Q: The target is the KEOPS complex Pcc1-like subunit from Haloarcula: MTAPHQTRLTAEYSSADRARAIEQSIRPEINDIEGDRTTARLSRDGQRVELTVAASDLVALRAGINTWLTLRGVAENALVGRK

The starting minibinder is: DRLRVRVTMDDLDMSNGRVVREVAAIRADAITALRQQGFRVRARTVIQPDARPGFARVRHNFIADPN

Predicted structure:
């Protein structure tokens, strides 16, 4: 009981192939989410990519969530490009 | 196409103003980030009270449509 703040972030994509591509793009970057006060775990189930972030406080949790959103956006731009 | 993002936070002491502020900031940051990525964003927050007074699970649901 030493990780008082845990959050689950899920993103659902239009296909399993797209979700896999996003997951593979983010996985090398997972260390950018982790830190002294945070740990992160990335997984995929079909079209759904899930990140679990455990943090010692909500400020650290917030930072982890923001970093993930940024990495997800970069991955999407690299794979599909913008409109 | 449409991107659906959900953030679930458990065991939050919502009687604590700092917790409430951080929970709100997480939602605001996510909306800003998704908009910067070219989405039109709608957000809905659901608060599920715990048996412990003041405690809750908070779930932010984001629907992001391409502009």
């Amino acid at each position: 009981m030493t990780a008082p703040h845990q959050t689950r972030l899920t993103a659902e994509y239009s296909s399993a192939d797209r979700a896999r591509a996003i997951e593979q793009s983010i996985r090398p970057e997972i260390n950018d989410i982790e830190g002294d006060r945070t740990t992160a775990r990335l997984s995929r189930d079909g079209q759904r990519v899930e990140l679990t972030v455990a943090a010692s406080d909500l400020v650290a949790l917030r930072a982890g969530i923001n970093t993930w959103l940024t990495l997800r956006g970069v991955a999407e731009n690299a794979l599909v490009g913008r409109k | 196409d449409r991107l659906r993002v959900r953030v679930t936070m458990d065991d939050l002491d919502m009687s604590n103003g700092r917790v409430v502020r951080e929970v709100a900031a997480i939602r605001a940051d996510a909306i800003t980030a998704l908009r910067q990525q070219g989405f039109r964003v709608r957000a809905r927050t659901v608060i599920q009270p715990d048996a412990r007074p003041g405690f809750a699970r908070v779930r932010h649901n984001f629907i992001a449509d391409p502009n």

A: All structures and binding changes discussed here are computed predictions, not laboratory measurements.

Q: Should I expect A33I and N67Q in the binder to boost binding?

A: Yes, a boost is predicted, and this mutant becomes the running best. On the binder's first helix, A33 rests against target L69, while the larger isoleucine also reaches target N66. Position 67 has no lasting target contact either way, so the added packing is the likelier cause, though neither mutation is tested alone.

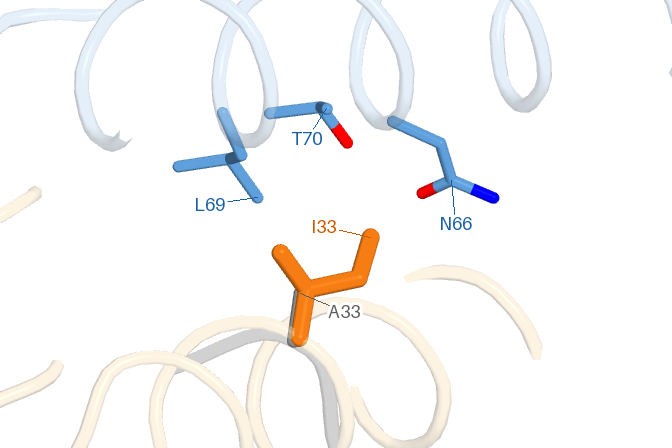
Binder mutation A33I, with the old side chain gray, the new one orange, and target N66, L69 and T70 blue. Throughout, dashed lines are the polar contacts of just the one model drawn; a bond that most other predictions lack is treated as absent in the text.

Q: To decide what to keep, may I ask whether the A25E, Q37G mutant should bind worse than the running best?

A: Yes, it is predicted to bind far worse. E25 on the binder's helix gains a salt bridge to target R62, but glycine at loop position 37 gives up hydrogen bonds to target R72 and the L69 backbone. That loss may outweigh the new charge pair.

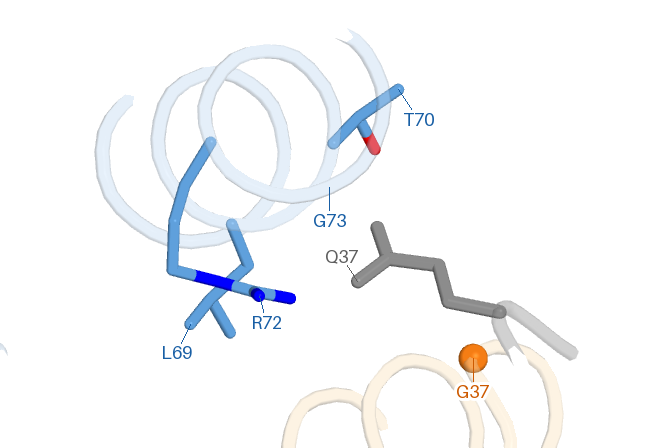
Binder Q37G beside target L69, T70, R72 and G73.

Q: Do V5K, M9G, V19L and E22Q render the binder less effective?

A: Yes, far less effective in the prediction, with no reliable placement on the target. Binder V5 lay near target W68 and L69, an awkward setting for a charge, and E22Q removes the acid that paired with target R62. Either could matter, but there are no dependable new contacts to check.

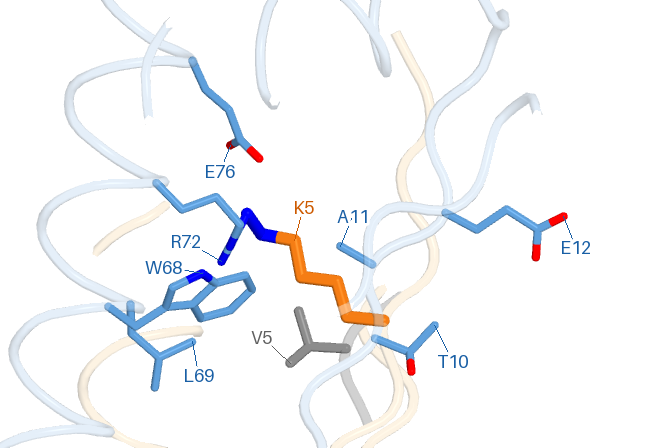
Binder V5K with nearby target residues, including A11, W68 and L69.

Q: What's the verdict on D1H, R4M, V7W and D29Q?

A: Unfavourable, with much weaker predicted binding. The binder's first strand slides along the target strand it pairs with, and W7 meets target T7 and I65 where valine met L9. Binder Q29 keeps a hydrogen bond to target N66 but loses the salt bridge to R62. Both the bulk and the lost charge are plausible costs.

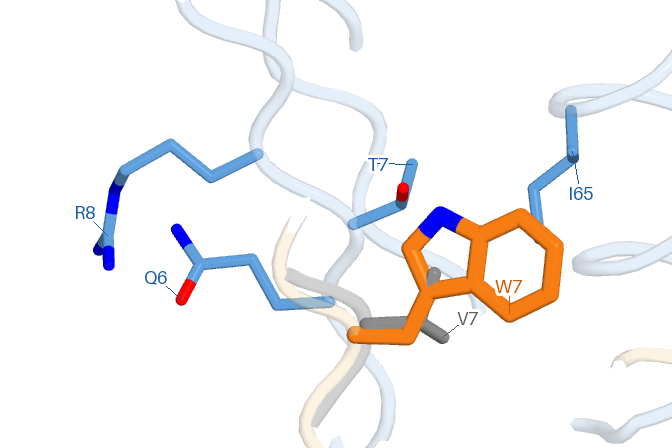
Binder V7W near target T7 and I65, with the old binder laid onto the new pose.

Q: Does binding survive L3N, V7F, I26E and L34V intact?

A: No, it is predicted to weaken sharply, and the binder's position becomes uncertain. Binder L3 lay against target A11, Y13 and R72, and binder I26 against target R62 and I65. Polar replacements probably suit that packing poorly, and phenylalanine may crowd the space by target L9.

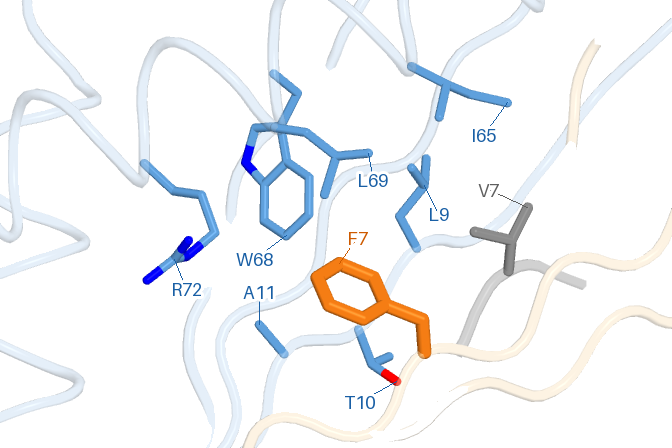
Binder V7F near target L9, I65 and W68, with the mutant laid onto the earlier pose.

Q: Should I expect E22I and I26V to boost binding?

A: No, expect about the same binding, so the running best stays. On the binder's helix, I22 still touches target L58 but cannot form the salt bridge to R62. Binder V26 keeps isoleucine's partners, target R62 and I65. This salt bridge seems dispensable when the packing remains.

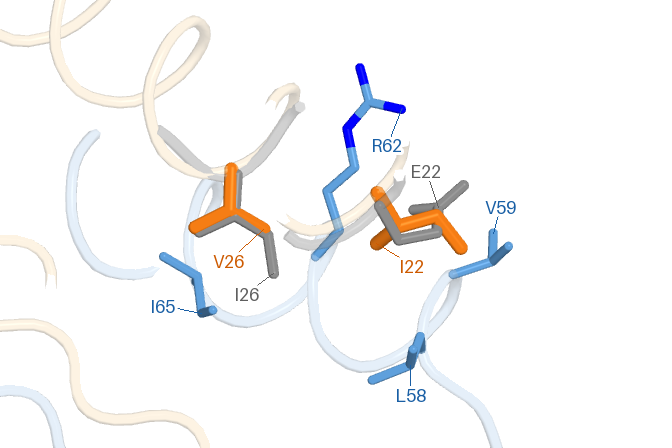
Binder E22I and I26V facing target L58, V59, R62 and I65.

Q: Should the R2V, V5I, V7M mutant bind worse than the running best?

A: No, it is predicted to bind about as well, and it is not kept. Binder position 2 only grazes target E12 either way. In the same strand, I5 sits more firmly against target A11, and M7 reaches target I65 as well as L9. The extra hydrophobic contact brings no evident net gain.

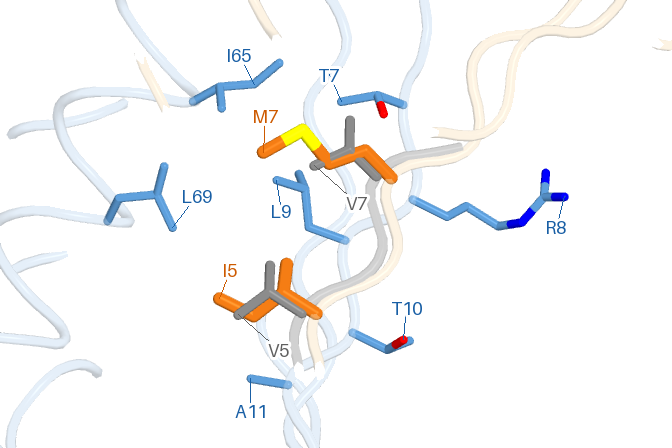
Binder V7M and V5I near target L9, A11 and I65.

Q: Do T8H, A25Y and F39Q make the binder less effective?

A: Yes, it is modelled as far less effective, with no trustworthy arrangement of the complex. Binder T8 was hydrogen-bonded to target T7 and R8, and binder F39 brushed target R72 and E76. Tyrosine may be too large where binder A25 met target R62, but the cause is unresolved.

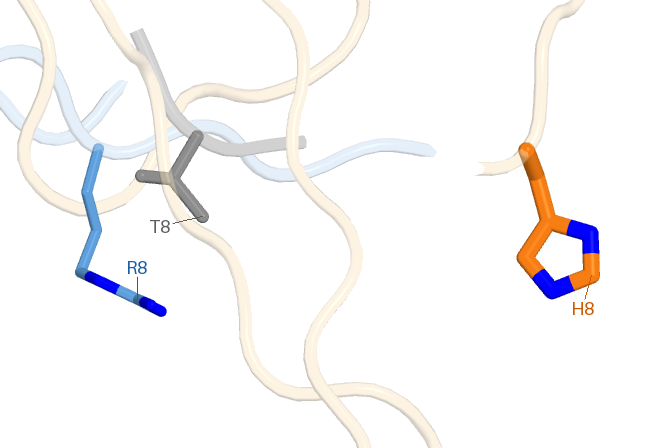
Binder T8H beside target R8, with the mutant laid onto the earlier pose.

Q: What's the verdict on L3H, R4S, T8L and F39E?

A: Unfavourable, with far weaker binding expected. The binder's strand still makes backbone bonds to target E12 and R8, but histidine loses leucine's packing against target A11, Y13 and R72. Binder E39 gains a salt bridge to target R72 while approaching the acidic E76, so repulsion may offset the attraction.

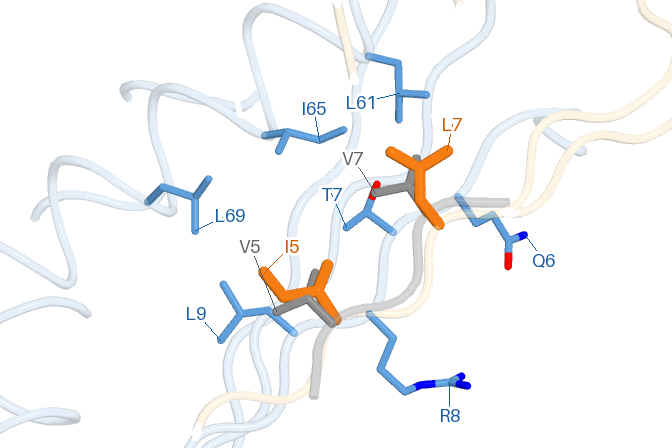
Binder V7L and V5I near target L9 and I65, with the old binder laid onto the new pose.

Q: That skips a mutant that comes just before it, made from the same running best. Does binding survive D1L, V5I and V7L intact?

A: Yes, it is predicted to stay intact but no better, so this mutant is not kept. The binder's strand slips by two residues, pairing R4 with target T10 instead of E12. Binder I5 takes over target L9, binder L7 moves to target I65, and binder position 1 trades target S14 for Y13. Either strand alignment appears workable.

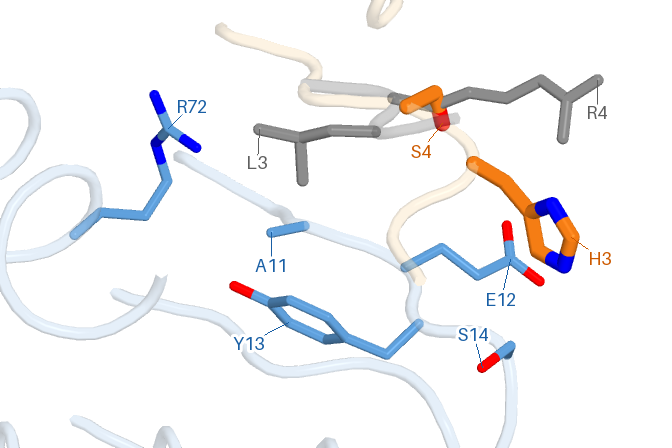
Binder L3H and R4S beside target A11, E12, Y13 and R72.

Q: Should I expect R6M, V7I and M9I to boost binding?

A: No, expect no real change, and the running best stands. Binder position 6 keeps its bond to target T10, which runs between backbones and so needs no arginine. Binder I7 adds target I65 to its L9 contact, while position 9 still only skims the target.

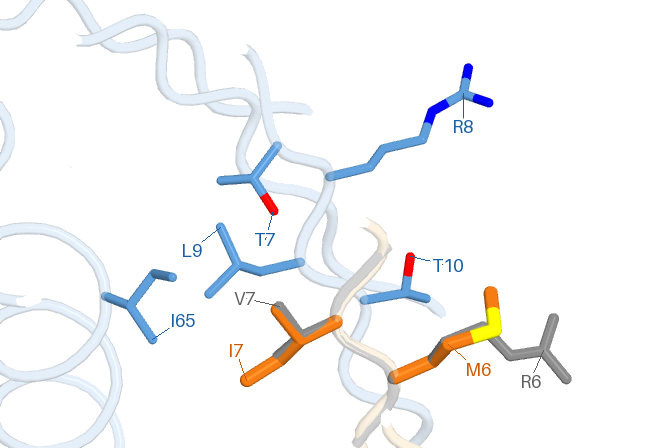
Binder V7I and R6M near target L9, T10 and I65.

Q: Should the V5R, A25L, D29N mutant bind worse than the running best?

A: Yes, far worse by prediction. The pose moves, and binder R5 lies against target L9 and I65, a hydrophobic patch likely to disfavour a charge. Binder L25 still touches target R62, but binder N29 loses both the salt bridge to it and the hydrogen bond to target N66.

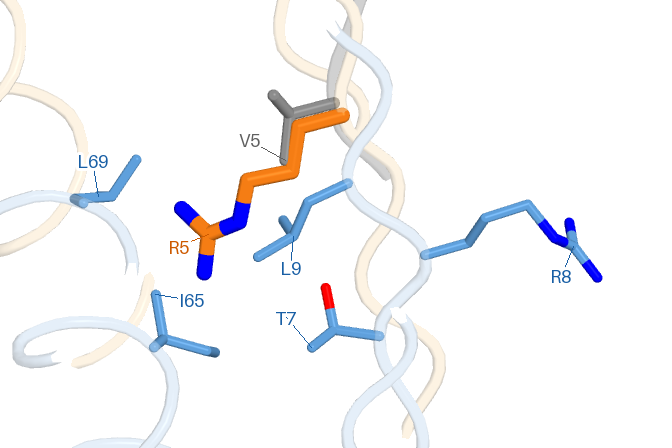
Binder V5R near target L9, I65 and L69, with the old binder laid onto the new pose.

Q: Do M9T and R57N render the binder less effective?

A: No, it is computed to be about equally effective, and neither is carried forward. Binder T9 hydrogen-bonds to target T7, which methionine only brushed. R57N, on the binder's third strand, removes a positive charge close to target R8. Both look helpful, so the contacts don't explain the flat result.

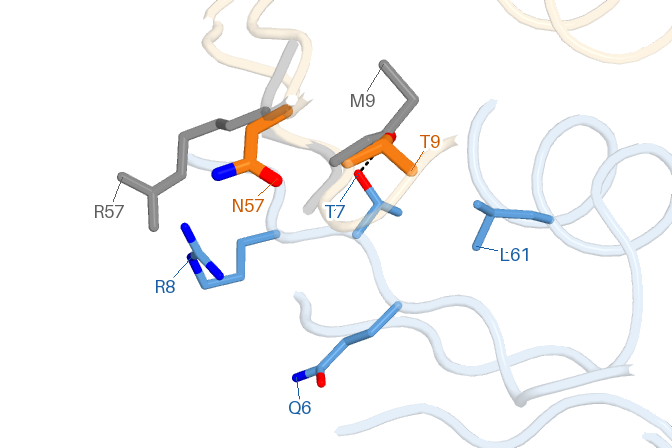
Binder M9T and R57N with target Q6, T7, R8 and L61.

Q: What's the verdict on D1Y, R4Y, V5N and V7S?

A: Neutral. Predicted binding is about unchanged, so the running best stays. The strand slips, and binder Y1 leaves target S14 to lie against E12 and Y13 and hydrogen-bond to R72 and E76. Binder N5 and S7 both hydrogen-bond to target T7, which may compensate for losing the valines.

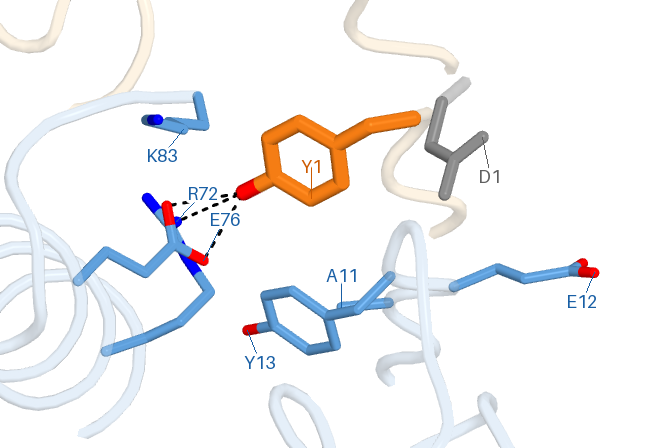
Binder D1Y near target E12, Y13, R72 and E76, with the old binder laid onto the new pose.

Q: Does binding survive V5P, E22L and L34F intact?

A: No, it is predicted to weaken. Binder L22 touches target L58 and V59 but loses the R62 salt bridge, and binder F34 settles against target L69. Binder P5 reaches target L9, yet proline lacks the backbone hydrogen that strands use for pairing and may distort this one. Its neighbour R4 loses its bond to target E12.

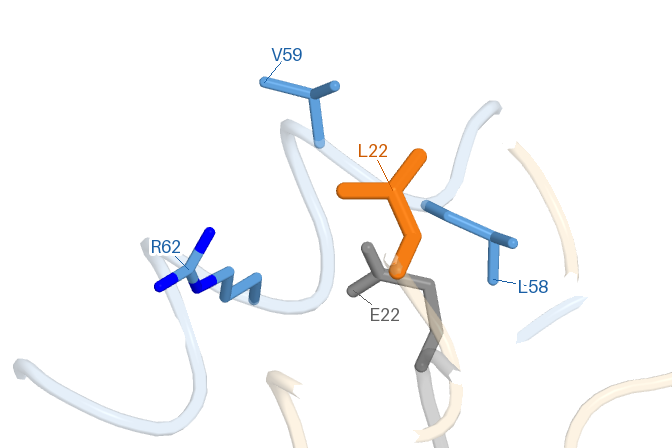
Binder E22L facing target L58, V59 and R62.

Q: Should I expect R4A, T8E and Q37N to boost binding?

A: Yes, a boost is predicted, and this becomes the running best. The strand moves by two residues, so binder A4 pairs with target T10 instead of E12, and binder E8 with target Q6 instead of R8. The shorter binder N37 keeps the hydrogen bond to target R72. Similar slips accompany neutral and poor outcomes, so the shift alone doesn't explain the gain.

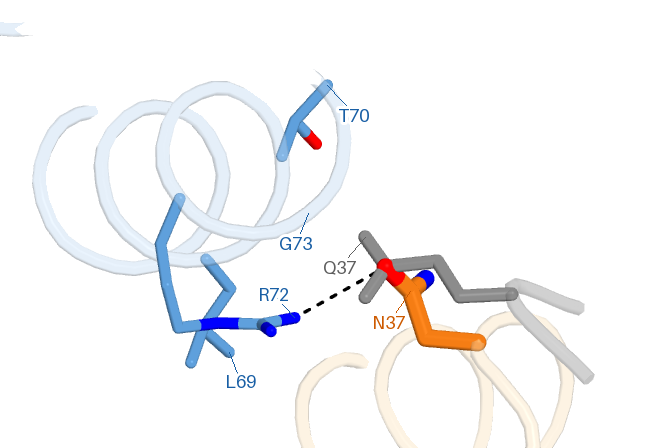
Binder Q37N beside target L69, T70, R72 and G73.

Q: Should the A4R, D50L, R59F, A64R mutant bind worse than that running best?

A: No, it is predicted to bind better, and it becomes the running best. On the binder's third strand, R64 reaches the target where alanine did not, forming a salt bridge to E76, albeit near the positive R72. Binder R4 keeps the backbone bond to target T10, and binder N37 switches from target R72 to N77. Positions 50 and 59 make no lasting contact. The salt bridge may help, but its share is not isolated.

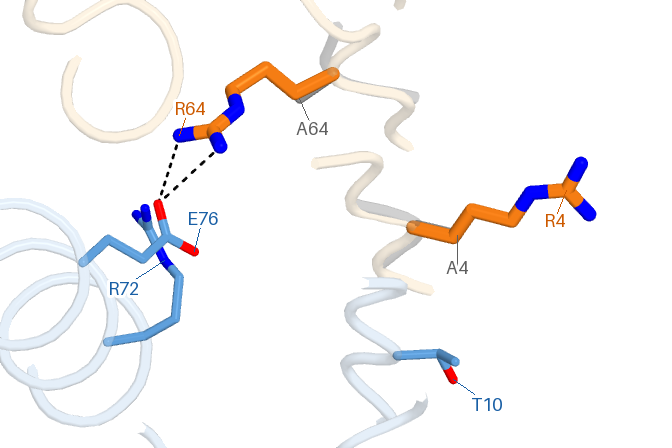
Binder A4R and A64R with target T10, R72 and E76.

Q: Do L3Y and R4V render the binder less effective?

A: Yes, far less effective in the prediction. Binder Y3 keeps leucine's contacts with target A11 and R72 and adds a hydrogen bond to E76, while binder V4 still pairs with target T10. These contacts don't account for the drop.

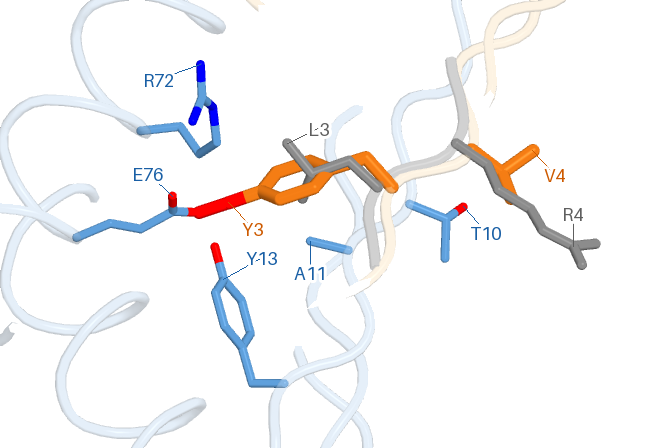
Binder L3Y and R4V near target T10, A11, R72 and E76.

Q: What's the verdict on R2N, R6D, D10V and L12W?

A: Unfavourable, with much weaker predicted binding. The strand slides back to its earlier alignment, and binder loop position 10 trades backbone bonds with target P4 and H5 for one with Q6. Binder W12 spreads over target H5, L58 and L61, where leucine met only L58. Its bulk may displace the loop, though any of the four mutations could contribute.

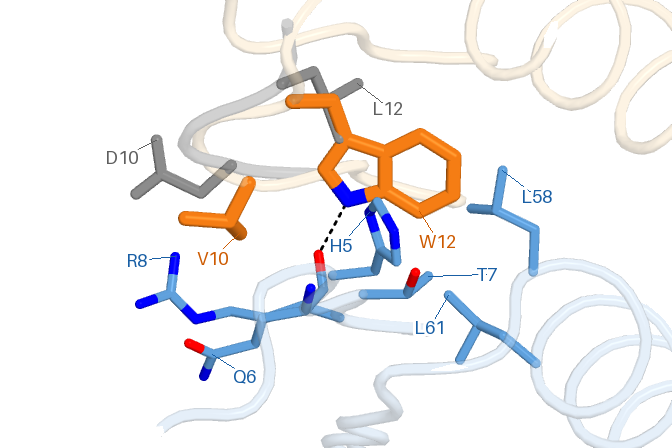
Binder L12W and D10V near target H5, Q6, L58 and L61, with the old binder laid onto the new pose.

Q: Which design is best overall?

A: The one carrying T8E, A33I, Q37N, D50L, R59F, A64R and N67Q, with position 4 back to arginine. It is predicted to bind far better than the start, with a confidently modelled interface: DRLRVRVEMDDLDMSNGRVVREVAAIRADAITILRQNGFRVRARTVIQPLARPGFARVFHNFIRDPQ

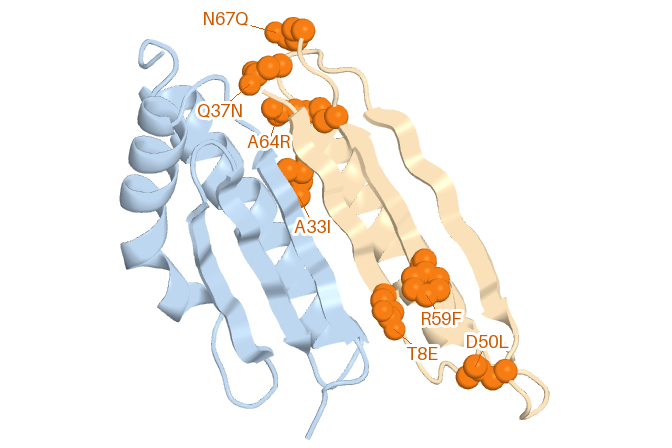
The final complex, with the target pale blue, the binder pale orange, and side chains that differ from the start as orange spheres.

Q: What does this target want from a binder?

A: The predictions favour a paired strand with a helix packed alongside. Binder positions 2, 4, 6, 8 and 10 bond through their backbones to target E12, T10, R8, Q6 and P4. Between them, leucine is favoured at 3, against target A11 and R72, while 5, 7 and 9 tolerate several small or medium uncharged side chains.

On the binder's helix, they favour alanine at 25 and aspartate at 29 by target R62 and N66, with aliphatic side chains at 26, 33 and 34 along the target helix from L61 to L69. Binder L12 and position 22 cover target L58, and the charge at 22 seems optional. An amide at binder 37 and arginine at 64 suit target N77 and E76.

The predictions disfavour mutants that replace binder L3, A25 or D29, or carry a positive charge or proline at 5, an aromatic ring at 7, an acid at 26 or glycine at 37. Each of those comes with other mutations, so these cautions are inferences.